A phenylalanine in a loop of the target, a YwqK family antitoxin from Nocardia, lay where the helix and sheet of a 74-residue minibinder both reached it. Beside it, the target's strands offered a mixture of hydrophobic side chains, threonines and glutamates. All the structures and binding effects described here came from computation, and none was measured.

Target sequence: MQINADDDRLTEGPFGEVFYDGVPFTGEIVTTGADGRILASTLYRDGKEDGPESEWYPSGTPKVQGSFQHGEPIGHWKEWYPNGELAQHTYFESPGTVTWRKRRPTIWQNEVLREIRAHHRDSPDASATDESPS

Starting binder: RRRFRRRHLRFRRARRRAYFLANRLNRRFRRNGFDVLGPGVEVRRIDDDTFLLTITFLLKRGDSLFFAVFVFIV

The predicted pose of the binder on its target:
């Protein structure tokens, strides 16, 4: 199911989840330019990005290319300048970039909380906190 | 007027920045000898133009365990 991003039945939750008529959206959302050309395409499953994502400049040259899995970026992500030169290339190994275990994002967050509770009494001061404003 | 397109585009840009930063921090921790559980990335909309980025790590080195949290408002 392909929906234009201007469709007024689309809504966004506080964490960026997408609803269509109040139901978590599954399908493709496209953005079109003034001439009707597709300038962006994102696949969703159950309200979260899942699958390829592409963006183009109005000229038709690529702007962004990458993929999501359950709302998290995976694999190679590329961004280009309008002249076609590569501006940025980032690689994400797997959802959540977990070095010791592959987990679903929700399970990974719960696992982190469990580890914190297990260590709460022993090392409360071991942290690298950054509160710098941007 | 605010539309889904503009609001969601802003959200996705903020989230993309958060993941790029998280990836860079992850590499820095690994270079410094940590076994990294993470990054966990959460982006929450505070208002139309403002987002809270939270990046969390659980870091291990030997028998030591560290929790790192990075918070940004953009």
């Amino acid at each position: 199911m392909q929906i234009n991003a201007d469709d007024d039945r689309l809504t966004e939750g506080p964490f960026g989840e997408v609803f269509y008529d109040g139901v978590p959206f599954t399908g493709e959302i496209v953005t079109t330019g003034a001439d009707g050309r597709i300038l962006a395409s994102t696949l969703y499953r159950d309200g979260k990005e899942d699958g390829p994502e592409s963006e183009w400049y109005p000229s038709g040259t690529p702007k962004v290319q990458g993929s999501f899995q359950h709302g998290e970026p995976i694999g190679h992500w590329k961004e280009w300048y309008p002249n076609g030169e590569l501006a940025q290339h980032t690689y994400f190994e797997s959802p959540g970039t977990v070095t010791w275990r592959k987990r679903r994002p929700t399970i990974w967050q719960n696992e982190v909380l469990r580890e914190i509770r297990a260590h709460h009494r022993d090392s409360p001061d071991a942290s690298a906190t950054d509160e710098s404003p941007s | 007027r605010r539309r889904f397109r503009r609001r969601h585009l802003r959200f996705r840009r903020a989230r993309r920045r958060a993941y790029f930063l998280a990836n860079r921090l992850n590499r820095r921790f690994r270079r410094n000898g940590f076994d990294v559980l993470g990054p966990g990335v959460e982006v929450r909309r505070i208002d139309d133009d403002t987002f809270l980025l939270t990046i969390t790590f659980l870091l291990k080195r030997g028998d030591s365990l560290f929790f790192a949290v990075f918070v940004f408002i953009v």

The binder's arginine-rich helix lay along the target's strands and loops, and its sheet met target P14, F15 and W100. Each design was made from the best one so far, called the parent sequence.

The first replacement was H8W, at a helix histidine that hydrogen-bonded to target E12 and Y44 and rested against V18. For binding to the target, it was predicted to be beneficial. The binder repositioned, and the tryptophan kept the Y44 bond while reaching target A5, I29, V30, T31 and A40. Its larger ring probably covered hydrophobic surface beyond the reach of histidine. W8 was carried forward.

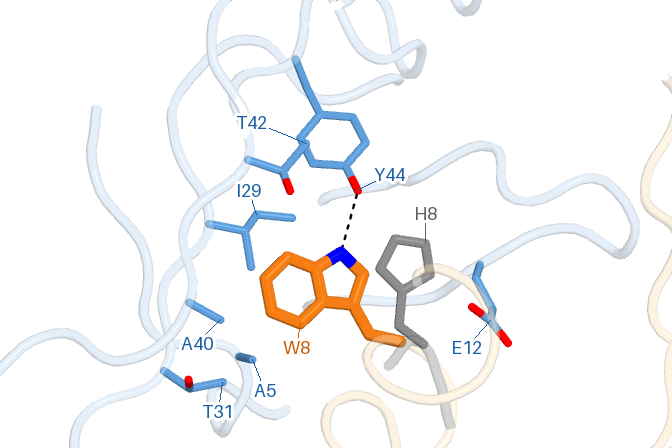
H8W, with the old side chain in gray, the new one in orange and target residues, including I29, T31 and Y44, in blue. Dashes in these pictures mark polar contacts in a single prediction; the description keeps to bonds found in a majority of the models.

F4I altered a helix phenylalanine nestled among target A5, L10, T11, E12, V18 and I29. In the prediction, this variant looked like a far worse binder than the parent sequence. The isoleucine only grazed target A5 and D6, and the binder moved. A short, branched side chain apparently could not fill the space the ring had occupied, so F4 stayed.

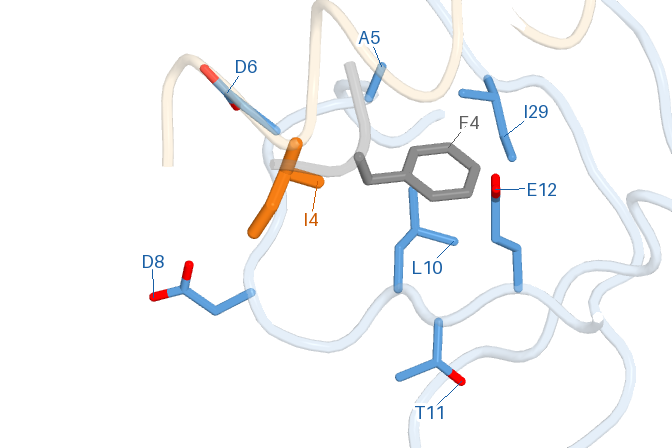
F4I near target A5, L10, E12 and I29.

G38Y put a tyrosine in place of a loop glycine that had no lasting contact with the target. Per the model, binding moved neither up nor down. The binder settled differently, but the tyrosine found no partner either, and it was not kept.

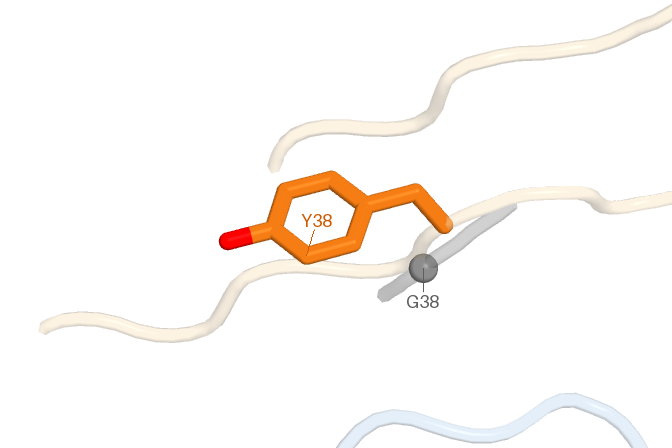
G38Y, with the old binder overlaid on the new pose and no target residue near enough to draw.

In F11Y/N23H/V71I, helix residue F11 had lain against target F15 and G16, helix residue N23 against T90 and F92, and strand residue V71 away from the target. Relative to the parent sequence, this design was expected to bind better. Y11 kept the ring contacts and added a hydrogen bond to the target's F15 backbone, H23 touched T90, and I71 stayed clear. As the binder shifted, its Y19 also bonded to target E72. The new hydrogen bonds may have helped, but no replacement could be credited individually. All three were carried forward.

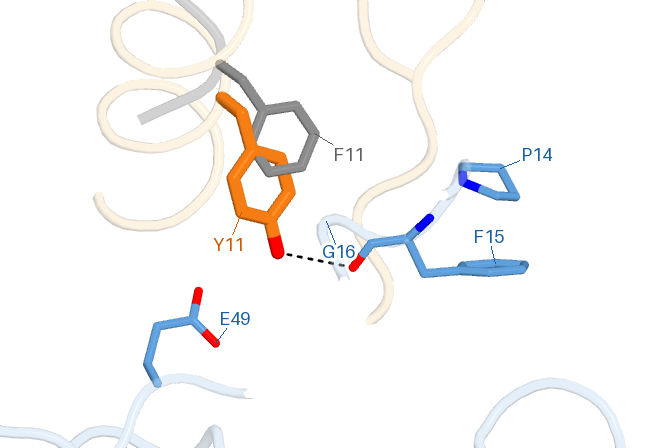
F11Y beside target P14, F15 and G16.

R12L replaced a helix arginine that formed salt bridges with target E53 and E55 and hydrogen bonds with T42 and the S54 backbone. In summary, the model found a neutral change. The leucine only brushed target T42, Y44 and E53, but binder R13 picked up a salt bridge to E55, perhaps offsetting the loss. The parent sequence kept R12.

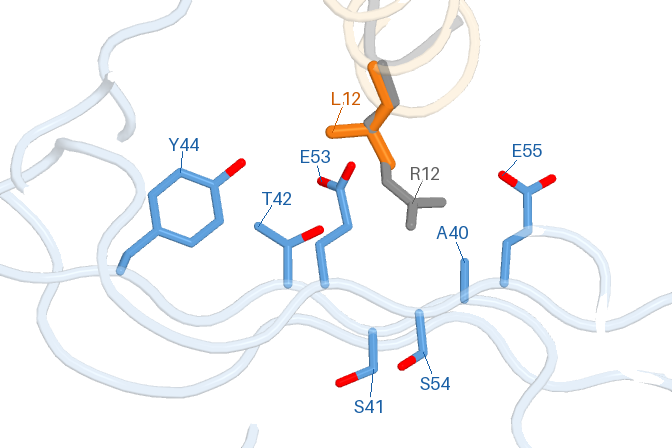
R12L near target T42, E53 and E55.

F4M/R44V/F57Y changed the enclosed helix phenylalanine and two strand residues: R44, against target F15, and F57, at the fringe of target W108. For binding, the combination was predicted to be detrimental, and it was dropped. M4 made only glancing contact with target A5, D6 and L10, V44 still met F15, and Y57 lost touch. Losing the F4 ring was the likeliest cause, given F4I, although this design did not isolate it.

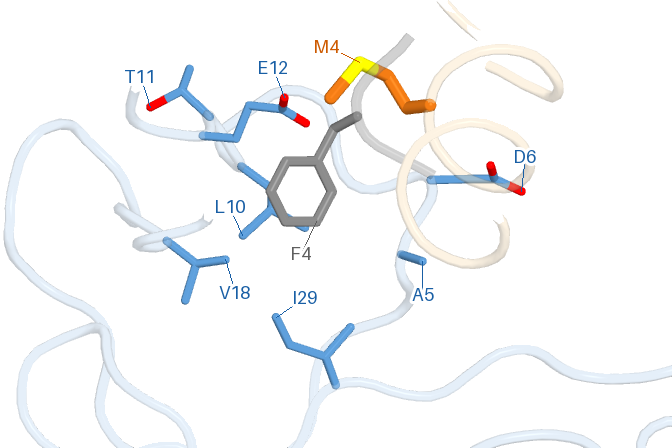
F4M near target A5, L10, V18 and I29.

R2S shortened a residue in the binder's N-terminal loop that leaned on target D6. The modelled variant looked like neither a better nor a worse binder. With the binder repositioned, the serine still met D6 and bonded to the target's A5 backbone, possibly an even trade. It was not adopted.

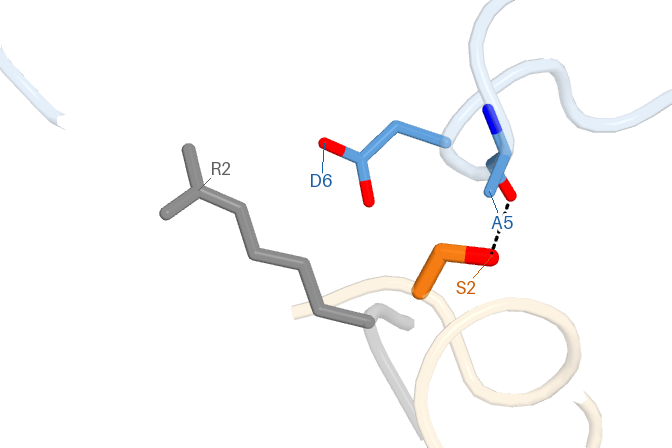
R2S beside target A5 and D6.

W8H/E42R/T56I replaced the tryptophan on the target's I29 patch, strand residue E42 against target F15 and P105, and strand residue T56 against target W108. Per the model, binding moved sharply downward, and the design was discarded. In an altered pose, H8 bonded to target E12 and Y44 and touched G16 and V18, leaving the patch. R42 still met target F15, and I56 reached W100 and I116. Undoing H8W probably contributed, though the strand replacements may have too.

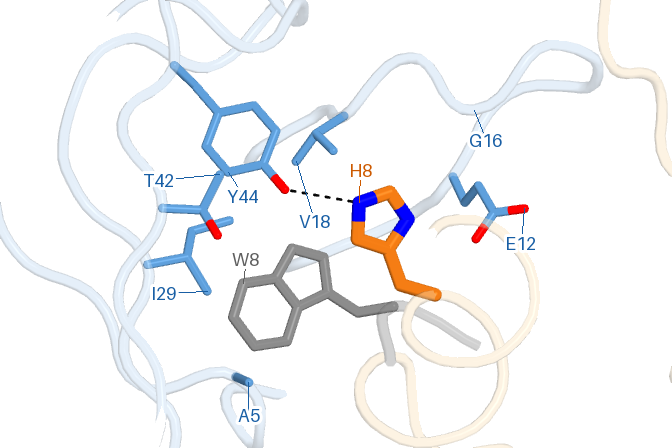
W8H near target E12, V18, I29 and Y44.

W8H/R15S/F67L paired the same reversal with changes at helix residue R15, which bridged to target E49 and lay on F68, and strand residue F67, which touched target V112. This design was expected to bind worse than the parent sequence, which was retained. H8 kept only target I29 and the Y44 bond, S15 scarcely reached E49, and L67 skimmed V112 and T129. The smaller ring at position 8 again fitted the decline, but the lost salt bridge could have shared the blame.

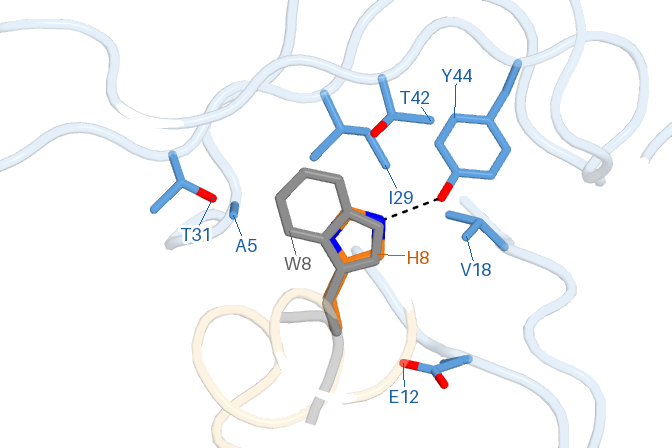
W8H near target I29, T31 and Y44.

L9M changed a helix leucine resting on target T31. The computed verdict was a neutral change, so L9 stayed. The methionine also reached target A40, while the binder shifted and its Y19 lost the bond to target E72. These small differences may have cancelled.

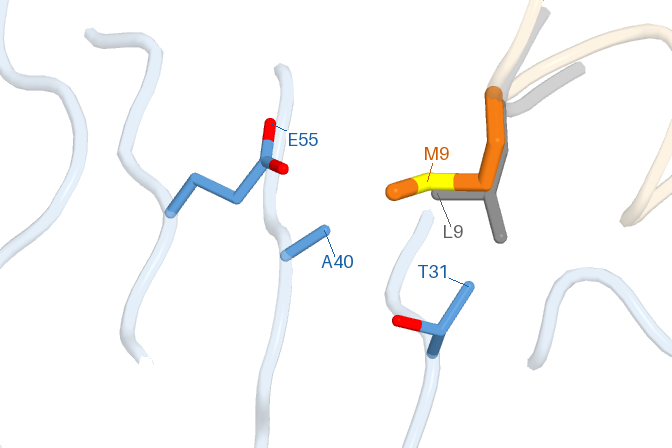
L9M beside target T31 and A40.

F20Y added a hydroxyl to a helix ring that sat against target W77, E79, Q88, T90 and F92. For binding to the target, it was predicted to be beneficial. The tyrosine kept those contacts apart from W77 and hydrogen-bonded to E79. A carboxylate at the edge of an aromatic site is a natural partner for a phenolic hydroxyl, which probably explained the gain. Y20 joined the parent sequence.

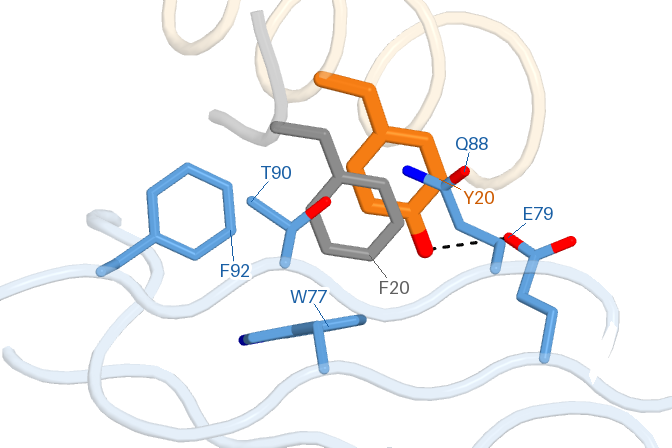
F20Y among target W77, E79, T90 and F92.

F67Q put a polar side chain in place of the strand phenylalanine lying on target V112 and I116. In the model, the variant looked no better and no worse than the parent sequence. The glutamine made no stable contact, and as the binder moved, its L58 traded target E115 for W100. This suggested a loose, adaptable contact between sheet and target. F67 was retained.

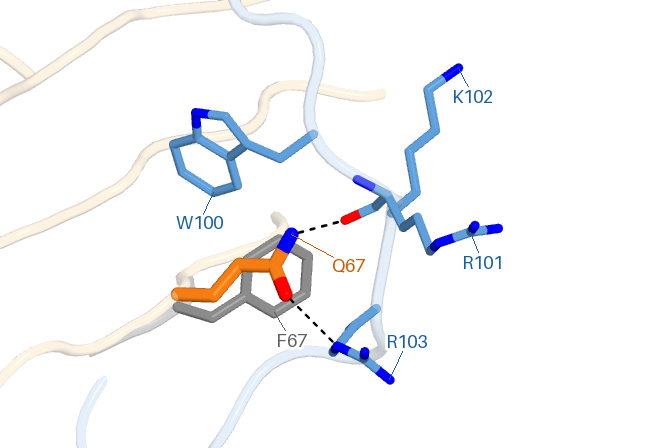
F67Q near target W100, R101, K102 and R103, with the old binder overlaid on the new pose.

R2S was then tried in the Y20 background, where R2 only brushed target D6. Per the model, binding moved neither up nor down, and R2 stayed. The serine again bonded to the target's A5 backbone and met D6, while binder R5 lost its salt bridge to D6, perhaps balancing the gain.

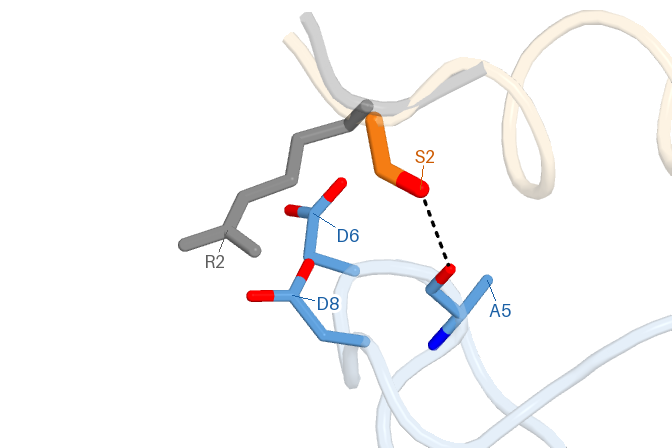
R2S near target A5, D6 and D8.

R30F/G38A/L58I changed a helix arginine clear of the target, the loop glycine now grazing target T97, W100 and W108, and a strand leucine on target E115. The design was expected to bind about the same as the parent sequence and was set aside. None of the new side chains held a contact, though in the adjusted pose binder H23 bonded to the target's Y91 backbone. The contacts given up were probably minor.

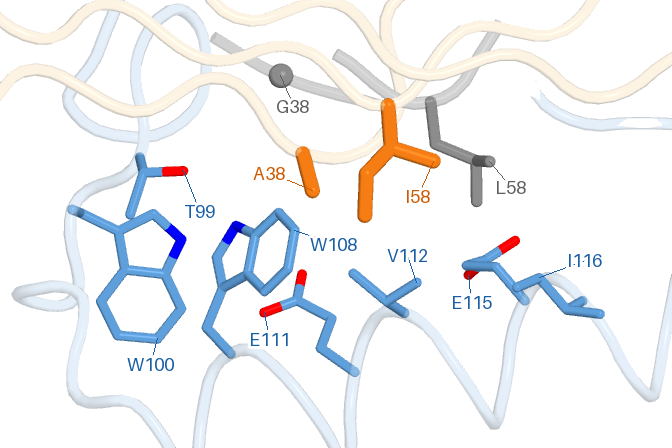
L58I and G38A near target W100, W108 and E115.

R10A trimmed a helix arginine that had no persistent partner on the target. The prediction amounted to a neutral change. The alanine made no contact either, as suited a position outside the interface, and it was not carried forward.

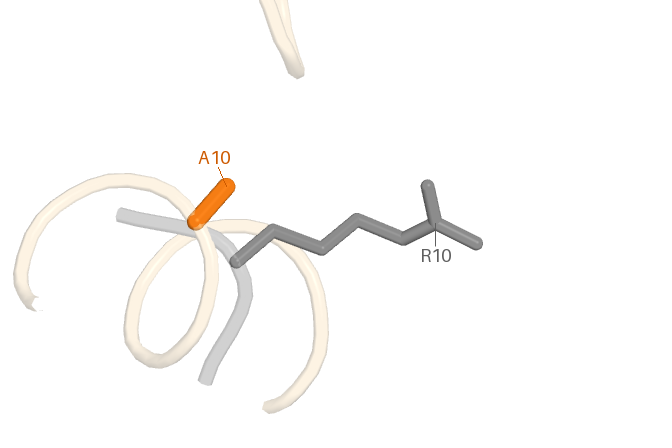
R10A, with no target residue close enough to be drawn.

In R2K/R17F/P39G, loop residues R2 and P39 had lightly touched target D6 and W100, respectively, and helix residue R17 had touched nothing steadily. For binding, the set was predicted to be neutral, and it was not kept. K2 met target D6, F17 stayed free, and the G39 backbone bonded to W100. The binder also moved and its Y20 lost target F92, possibly cancelling any benefit.

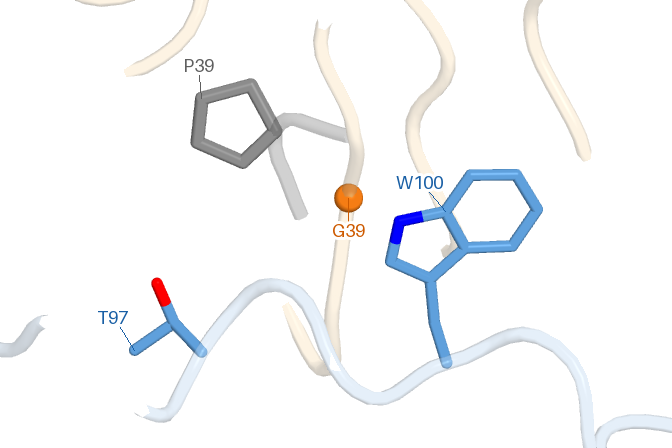
P39G near target T97 and W100, with the old binder overlaid on the new pose.

Y11H/R24E/L65Y replaced the tyrosine bonded to the target's F15 backbone, a helix arginine without a partner, and a strand leucine against target H119. The computed variant looked like neither a better nor a worse binder, leaving the parent sequence unchanged. H11 stayed on target F15 and G16 and bonded to E12, which binder R7 released. E24 made no contact, and Y65 grazed target H120. Histidine seemed a workable polar ring at position 11, at least in this combination.

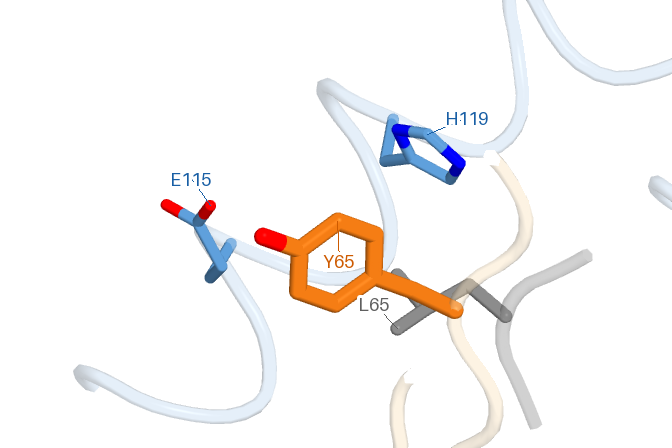
L65Y near target E115 and H119.

G38A was also tried alone, at the loop glycine skirting target T97, W100 and W108. Per the model, binding held level. The binder shifted and the alanine only brushed target R101, again suggesting that this position mattered little. G38 was retained.

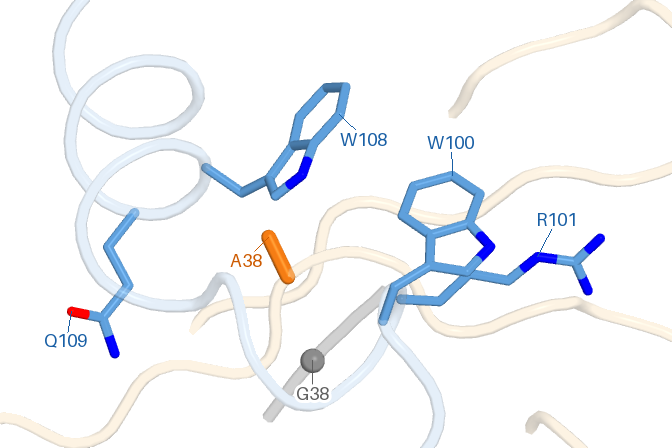
G38A near target W100, R101 and W108.

The best design overall was H8W/F11Y/F20Y/N23H/V71I. It was predicted to bind far better than the starting binder, with a confidently modelled interface.

Final binder: RRRFRRRWLRYRRARRRAYYLAHRLNRRFRRNGFDVLGPGVEVRRIDDDTFLLTITFLLKRGDSLFFAVFIFIV

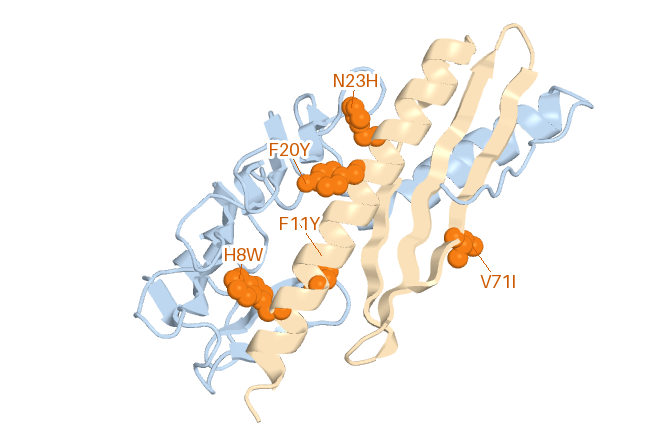
The final complex, with the target in pale blue, the binder in pale orange and side chains that differ from the start as orange spheres.

The predictions favored a helix that presented aromatic rings along one face. Binder position 4 did best with phenylalanine among target L10, V18 and I29, and position 8 with tryptophan, which covered I29, T31 and A40 while bonding to Y44. Position 20 preferred tyrosine, with its ring on target T90 and F92 and a hydrogen bond to E79. A ring able to hydrogen-bond suited position 11 beside target F15, although its effect was never isolated.

Between these rings, binder R12, R15 and R16 complemented target E49, E53, E55 and E79, though R12 could become leucine without a predicted cost. Replacements at binder positions 2, 9, 10, 38 and 67 made little difference on their own. The changes the predictions argued against most were giving up the ring at position 4 and shrinking the one at position 8.